The binder covers a broad, mostly helical surface of a TetR/AcrR family transcriptional regulator from Gammaproteobacteria, where exposed aromatic and aliphatic side chains lie among charged ones. Every structure here is predicted, and every verdict on binding is computed from those structures rather than measured.

The target's sequence is MARASKRDHIIERATDLFLQQGFKGTSIDLVVTTCGVSKPTVYKHFPDKTILMNAVMTHWLRDPVPEPPETGGLGALWQHLRRYWWAPDHMAMYRLVISEGWRFPAAAEAFWSDFDQAWWQAVETWRSIQPGIEAAGFELRLQAELWRRLTAQ

The starting design, a minibinder of 82 residues, is PISAAARFKRELGLFIAVWGEESERDRRRRRRDDDDDDDDDPWADDDEDIEEQARKALKNFVRFFKKRYPDADIDEEAALLL

Predicted starting complex, target first:
């Protein structure tokens, strides 16, 4: 794996900054201080903050959705979802995209298509091999859990 | 089964609730920001028209809803919202 570029370093550190401080709250000075690079270096790679957010989202989405376990029923599914889909940093990204995604529409669209939809597809695929679980009721239960986690800080 | 209109209103409620909580978090975190940092910052965001921001955020919600529920016919609801 070739890396250690200043560009990649900035992307990795900026991910945490966006999740902690928000998009608007992440200033050039905060990135400079956190990354240990110069302002000109940051501007050279990311002349627009949305360009940095796009790169952060591309990096964020690099790993595929971990498949839920086919056995163990709803109990195993919930344990899997709490560990992966509903992890605190994933909830933080949802909140960022919901509240500020209008500021970075390309990255927001990638999040909805490649993270959110991918998870919903994964749980529907899991449901479809479980006899006796109706799609509408299942979706409503998962939506309620997601909403509860997104609105509880 | 829940109608498309009812689902639209429920999901809008989620967006508004999250948006409101994040706005409160930002108020509590907000401090006199780095005023000396704004003079030459090409990253500065001066989109201060609140009505325009709300319109963009509601358009973002409609785009999200259509991606999540592509078969739902919510043209009337979206037109009333926007």
């Amino acid at each position: 794996m070739a890396r250690a570029s200043k560009r990649d370093h900035i992307i990795e550190r900026a991910t945490d900054l966006f999740l902690q401080q928000g998009f608007k709250g992440t200033s050039i000075d905060l990135v400079v201080t956190t990354c240990g690079v110069s302002k000109p270096t940051v501007y050279k790679h990311f002349p627009d903050k949305t360009i940095l957010m796009n790169a952060v989202m591309t990096h964020w989405l690099r790993d595929p959705v971990p498949e839920p376990p086919e056995t163990g029923g709803l109990g195993a599914l919930w344990q899997h979802l709490r560990r992966y889909w509903w992890a605190p940093d994933h909830m933080a990204m949802y909140r960022l995209v919901i509240s500020e995604g209008w500021r970075f529409p390309a990255a927001a669209e990638a999040f909805w298509s490649d993270f959110d939809q991918a998870w919903w597809q994964a749980v529907e695929t899991w449901r479809s091999i479980q006899p006796g679980i109706e799609a509408a009721g299942f979706e409503l239960r998962l939506q309620a859990e997601l909403w509860r986690r997104l609105t509880a800080q | 089964p829940i109608s498309a209109a009812a689902r639209f209103k429920r999901e809008l409620g989620l967006f508004i609730a999250v948006w409101g909580e994040e706005s409160e978090r930002d108020r509590r975190r907000r401090r006199r920001d780095d005023d000396d940092d704004d003079d030459d910052d090409p990253w500065a965001d001066d989109d201060e028209d609140i009505e325009e921001q709300a319109r963009k955020a509601l358009k973002n919600f409609v785009r999200f809803f259509k991606k999540r529920y592509p078969d739902a016919d919510i043209d009337e609801e979206a037109a009333l919202l926007l």

The binder meets this surface with its first helix, its third helix and an acidic loop. Each mutant alters only the binder and is compared with the working design, meaning the best one so far.

Is Leu14Lys predicted to improve on the starting design? No, it is a large step backward. Leu14, in the first helix, rests against the target's Trp147, whereas lysine finds no lasting partner, and the binder's Glu11 loses its hydrogen bond to the target's Gln143. A charged tip is probably a poor substitute for leucine beside an aromatic ring.

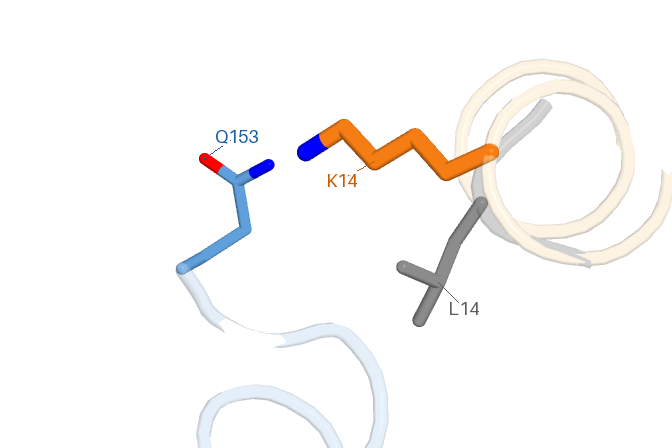
Leu14Lys near the target's Gln153, with the old binder laid onto the new pose, the old side chain gray, the new one orange and the target's residues blue. In every panel, a dashed line is a polar contact in that particular model; the text follows the consensus of the predictions, so the two can differ.

Could Asp41Ala/Phe64Lys weaken the interaction? Yes, it is predicted to. In the loop, Asp41 touches the target's Ile28 and hydrogen-bonds to its Tyr43, and alanine does neither. In the third helix, Lys64 still reaches the target's Trp112, but without phenylalanine's flat ring. Either change could be responsible.

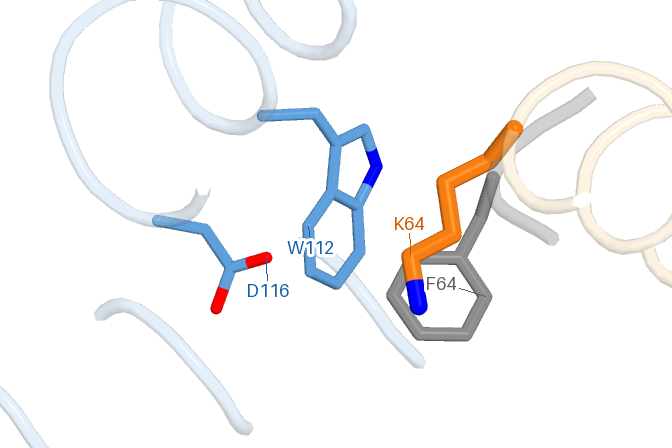
Phe64Lys with the target's Trp112 and Asp116.

Does Tyr69Lys damage binding? It does, severely, in the prediction, which yields no reliable placement of the binder. Tyr69, in the loop after the third helix, only grazes the target's Glu139 and Gln143, so its contacts do not explain the loss.

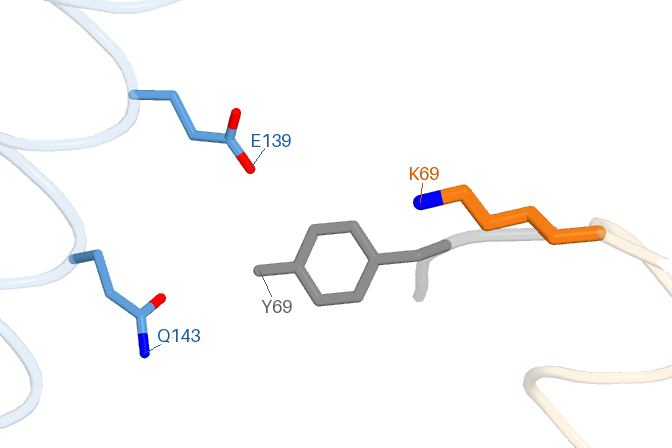
Tyr69Lys laid onto the earlier pose, with the target's Glu139 and Gln143.

Would Arg68Asn be an improvement? No, predicted binding is far worse, and the binder's position becomes uncertain. Arg68, in the third helix, forms a salt bridge with the target's Asp116 and lies against its Trp120. Short, neutral asparagine presumably lacks both the reach and the charge for that job.

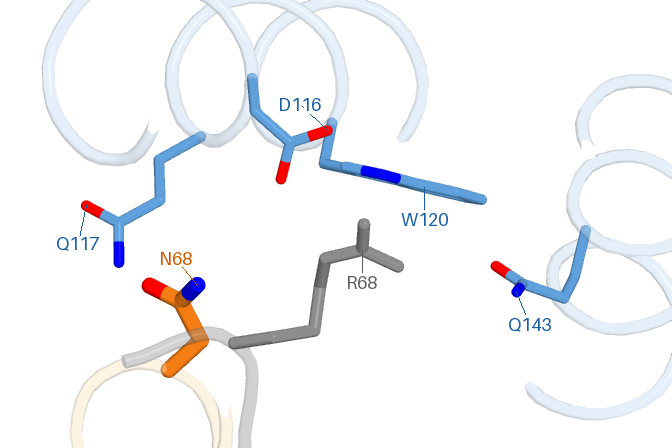
Arg68Asn laid onto the earlier pose, with the target's Asp116, Gln117 and Trp120.

Might Glu21Gln/Asp45Ala loosen the binder's hold? That is unlikely, as the model has it tightening. Gln21, in the first helix, keeps glutamate's contact with the target's Thr151 and adds a hydrogen bond to the backbone of its Leu150. An amide can donate such a bond, which a carboxylate cannot. In the loop, Asp45 only brushes the target's Lys24 and Arg103, and alanine makes no regular contact. Both mutations enter the working design.

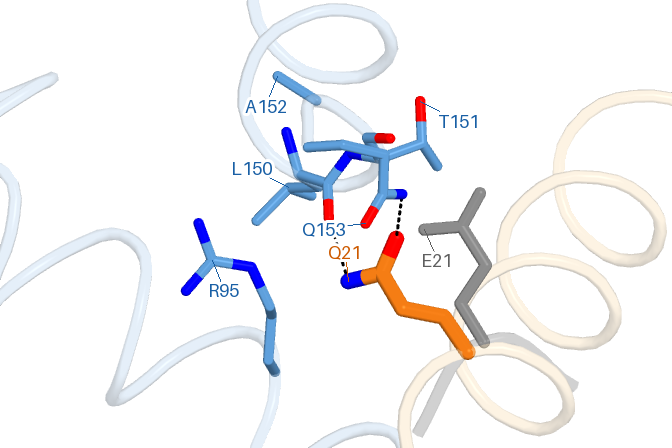
Glu21Gln with the target's Arg95, Leu150 and Thr151.

Is binding harmed by Arg30Thr/Trp43Met? It is, and the predicted loss is large. Loop position 30 merely skims the target's Lys24 before and after. The binder's Trp43, however, fills a pocket lined by the target's Ser27, Ile28, Val31, Val42, Asp48, Lys49 and Leu52, and hydrogen-bonds to the backbone of its Phe46. Methionine leaves for the target's Arg103, and neighbouring loop contacts vanish, making the emptied pocket the likelier cause.

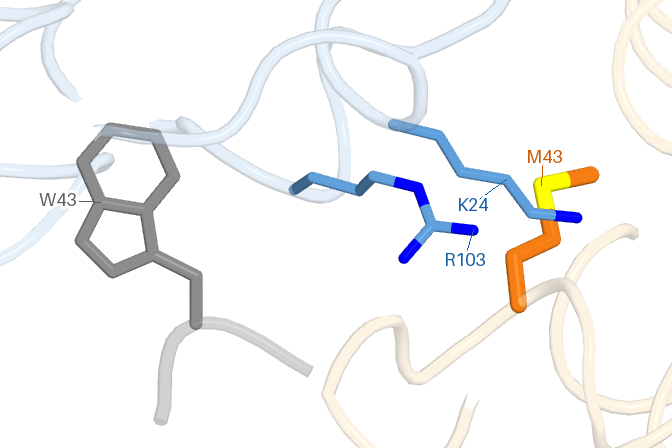
Trp43Met with the target's Lys24 and Arg103, the old binder laid onto the new pose.

Does Glu22Arg/Lys56Asn come out ahead of the working design? No, it is a predicted step backward. Glu22, in the first helix, lies against the target's Arg95 and Ser99, while arginine trades Arg95 for Leu96, perhaps because like charges repel. In the third helix, Asn56 keeps lysine's contact with the target's Trp102. The blame cannot be divided between them.

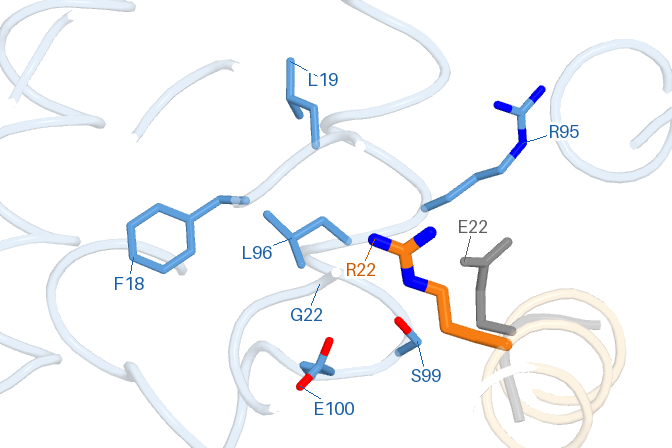
Glu22Arg with the target's Arg95, Leu96 and Ser99.

Could Asp47Asn/Gln53Ala weaken the interaction? Probably not, since computed binding stays similar. Neutralizing Asp47 in the loop removes salt bridges to the target's Lys24 and Arg103, but the binder's Glu48 takes over both, which may compensate. In the third helix, Ala53 touches the target's Trp102 as glutamine does. The working design stays unchanged.

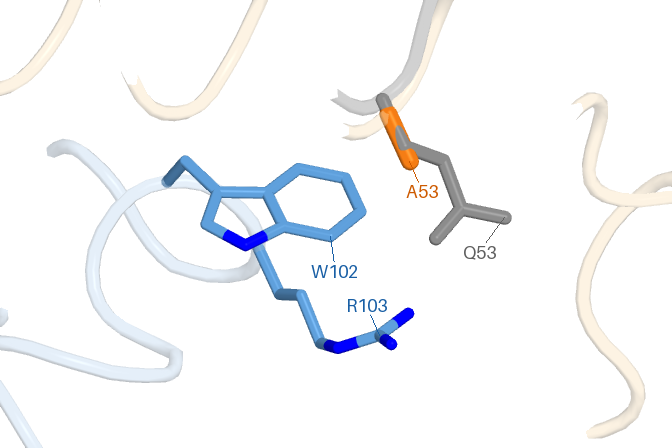
Gln53Ala with the target's Trp102 and Arg103.

Does Lys56Trp/Ala57Leu damage binding? It does, and modelled binding suffers greatly. Both original third-helix residues lie against the target's Trp102. The new tryptophan keeps that contact and hydrogen-bonds to the backbone of the target's Val97 and Ile98, while leucine just grazes Ile98. Yet the binder shifts, and its first helix loses bonds to the target's Glu139 and Gln143. The added bulk may gain local contacts at the expense of the overall fit.

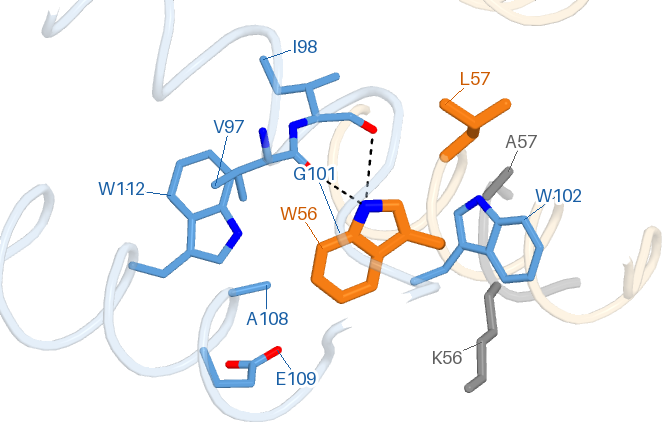
Lys56Trp/Ala57Leu with the target's Val97, Ile98 and Trp102, the old binder laid onto the new pose.

Is Gln21Tyr/Glu48Leu a step forward? No, the prediction is much worse. Tyrosine gives up glutamine's hold on the target's Leu150 and Thr151 and leans on its Gln153. In the loop, Leu48 meets the target's Trp102 more closely than glutamate does, while the binder's Asp47 loses its salt bridge to the target's Arg103. The missing backbone hydrogen bond is a plausible cause, though neither mutation is tried alone.

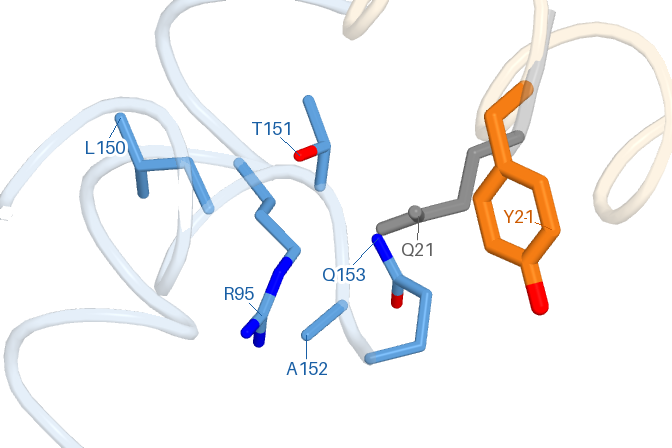
Gln21Tyr with the target's Leu150, Thr151 and Gln153.

Might Leu14Ile/Trp43Ser weaken the interaction? Yes, it is expected to weaken it sharply. Ile14 keeps leucine's contact with the target's Trp147 but not the one with its Leu150. Ser43 holds none of tryptophan's pocket contacts. Serine is far too small to fill that space, so the loop mutation is the stronger suspect.

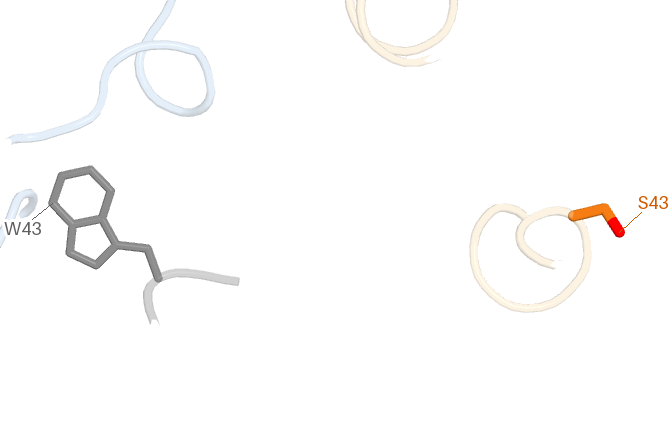
Trp43Ser with the old binder laid onto the new pose and no target residue near enough to be drawn.

Does Trp43Phe hurt binding? It does in the model, though less than the mutants carrying methionine or serine here. Phenylalanine stays in the pocket and makes a backbone hydrogen bond with the target's Lys49, but loses the target's Ser27 and Val31 and the bond to its Phe46. This single mutation suggests that tryptophan's larger ring and its NH donor suit the pocket better.

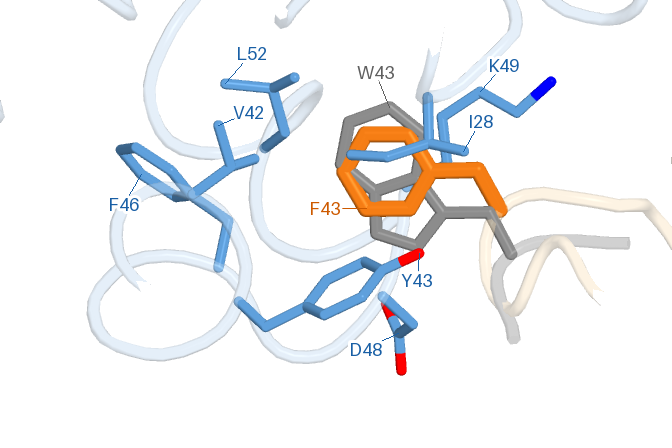
Trp43Phe with the target's Ile28, Val42, Phe46, Lys49 and Leu52.

Is Lys67Ile predicted to beat the working design? Yes, it is an improvement. Lys67, in the third helix, forms a salt bridge with the target's Glu109 and touches its Ser113. Isoleucine nestles against the target's Glu109, Trp112 and Ser113, with a backbone hydrogen bond to its Gln117. Meanwhile the binder's Arg68 switches from the target's Asp116 to its Glu139. Nonpolar packing here seems worth more than the ion pair, and the mutation is carried forward.

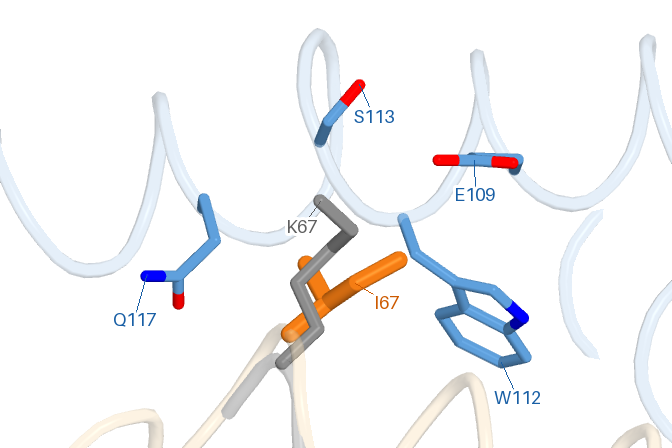
Lys67Ile with the target's Glu109, Trp112, Ser113 and Gln117.

Could Ala45Asp weaken the interaction? That is unlikely, as predicted binding stays about level. The restored loop aspartate touches the target's Lys24, where alanine has no partner, to no evident benefit. This suggests that Gln21 supplied the earlier gain from Glu21Gln/Asp45Ala. The working design keeps alanine.

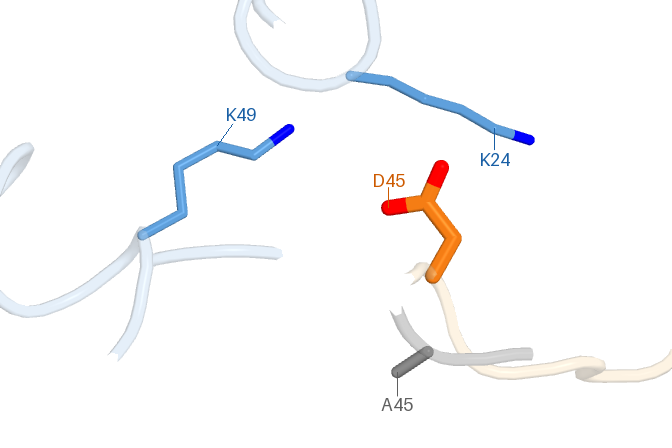
Ala45Asp with the target's Lys24 and Lys49.

Is binding damaged by Leu14Pro? It is, heavily, according to the model, which cannot place the binder with confidence. Leucine sits against the target's Trp147 and Leu150. Proline has less reach and lacks the backbone NH that a helix needs, so it may disturb both the contact and the first helix itself.

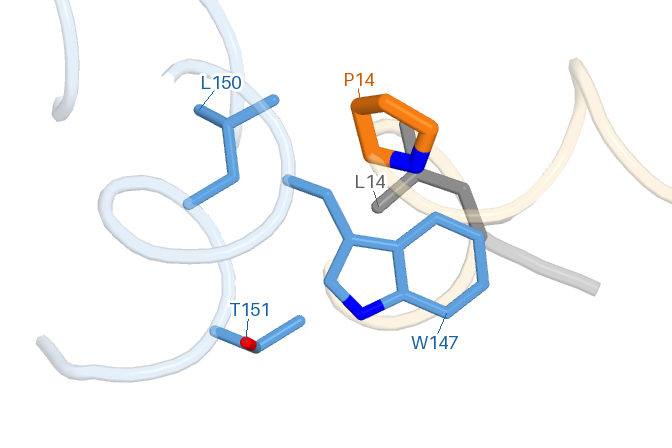
Leu14Pro laid onto the earlier pose, with the target's Trp147, Leu150 and Thr151.

Would Ile2Ala/Phe15Tyr be an improvement? No, predicted binding falls. Near the binder's N-terminus, alanine drops isoleucine's faint contact with the target's Leu140. In the first helix, Phe15 touches the target's Ile98 and Trp112, while tyrosine touches Ile98 and Trp147. Its hydroxyl may fit this nonpolar patch poorly, although the two effects are not separated.

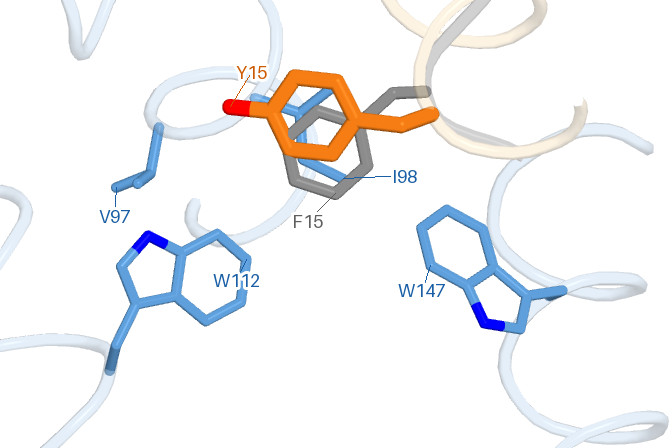
Phe15Tyr with the target's Ile98, Trp112 and Trp147.

Might Ile2Trp/Lys56Ile loosen the binder's hold? Yes, the prediction is weaker. Trp2 settles against the target's Leu140 and Gln143, more than isoleucine manages, and Ile56 retains lysine's contact with the target's Trp102. The binder's Asn60 loses touch with the target's Gly101, but these contacts offer no clear explanation for the decline.

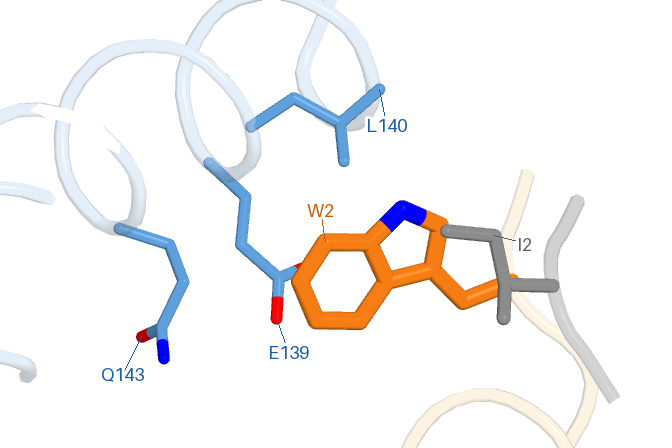
Ile2Trp with the target's Glu139, Leu140 and Gln143.

Does Phe15Gln/Arg68Lys damage binding? It does, and the computed loss is large. Glutamine abandons phenylalanine's contacts with the target's Ile98 and Trp112. Lys68 pairs with the target's Asp116 but lacks arginine's contacts with its Trp120 and Glu139. The binder shifts and sheds hydrogen bonds to the target's backbone. Losing the aromatic ring, arginine's flat charged group, or both could account for this.

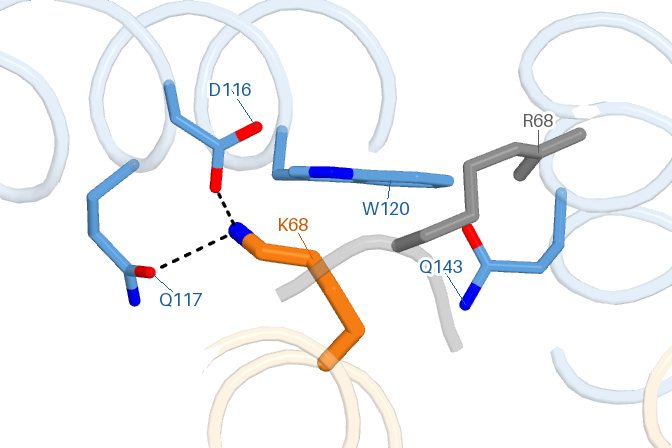
Arg68Lys with the target's Asp116, Gln117 and Trp120, the old binder laid onto the new pose.

Is Phe15Trp/Asp40Phe predicted to improve on the working design? No, the two are roughly equal. Tryptophan preserves phenylalanine's contacts with the target's Ile98 and Trp112, so this patch apparently accepts a larger ring. In the loop, Asp40 only grazes the target's Lys39, and phenylalanine finds no stable partner. Neither mutation is kept.

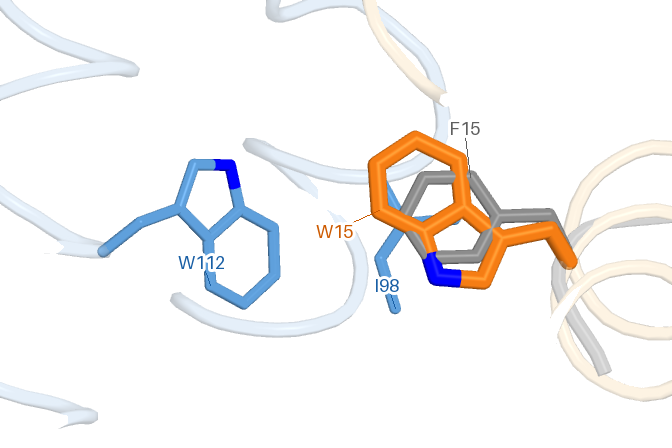
Phe15Trp with the target's Ile98 and Trp112.

The best design overall is Glu21Gln/Asp45Ala/Lys67Ile, which has a confidently modelled interface and is predicted to bind far better than the starting design.

Its sequence is PISAAARFKRELGLFIAVWGQESERDRRRRRRDDDDDDDDDPWAADDEDIEEQARKALKNFVRFFKIRYPDADIDEEAALLL

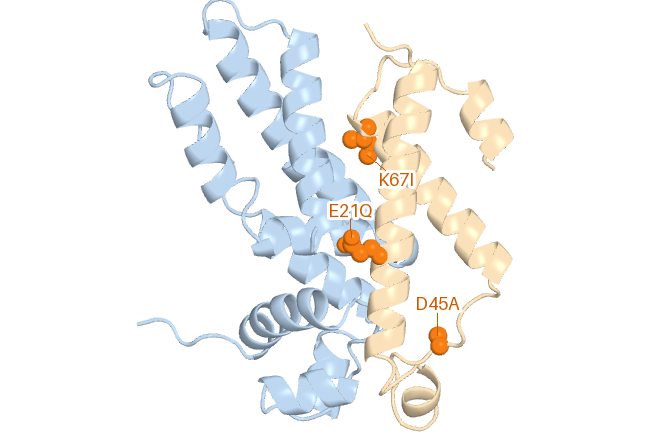
The whole final complex, with the target pale blue, the binder pale orange and the side chains that differ from the start as orange spheres.

The predictions favor a binder that covers the target's nonpolar patches with well-fitting side chains. In the loop, that means tryptophan at position 43, filling the pocket around the target's Ile28, Val42 and Leu52. In the first helix, it means leucine at 14 against the target's Trp147, and phenylalanine or tryptophan at 15 against its Ile98 and Trp112. In the third, it means isoleucine at 67 beside that same Trp112, and probably phenylalanine at 64.

Among polar residues, the predictions favor glutamine at binder position 21 for the target's Leu150 backbone, arginine at 68 for its Trp120 and nearby carboxylates, and, less certainly, glutamate at 22 beside its Arg95. Tyr69 is worth keeping despite its faint contacts, while positions 40, 45, 47 and 53 appear forgiving. The models argue against smaller residues at 43, lysine or proline at 14, polar replacements at 15, and added bulk at 56 and 57 together, where the binder meets the target's Trp102.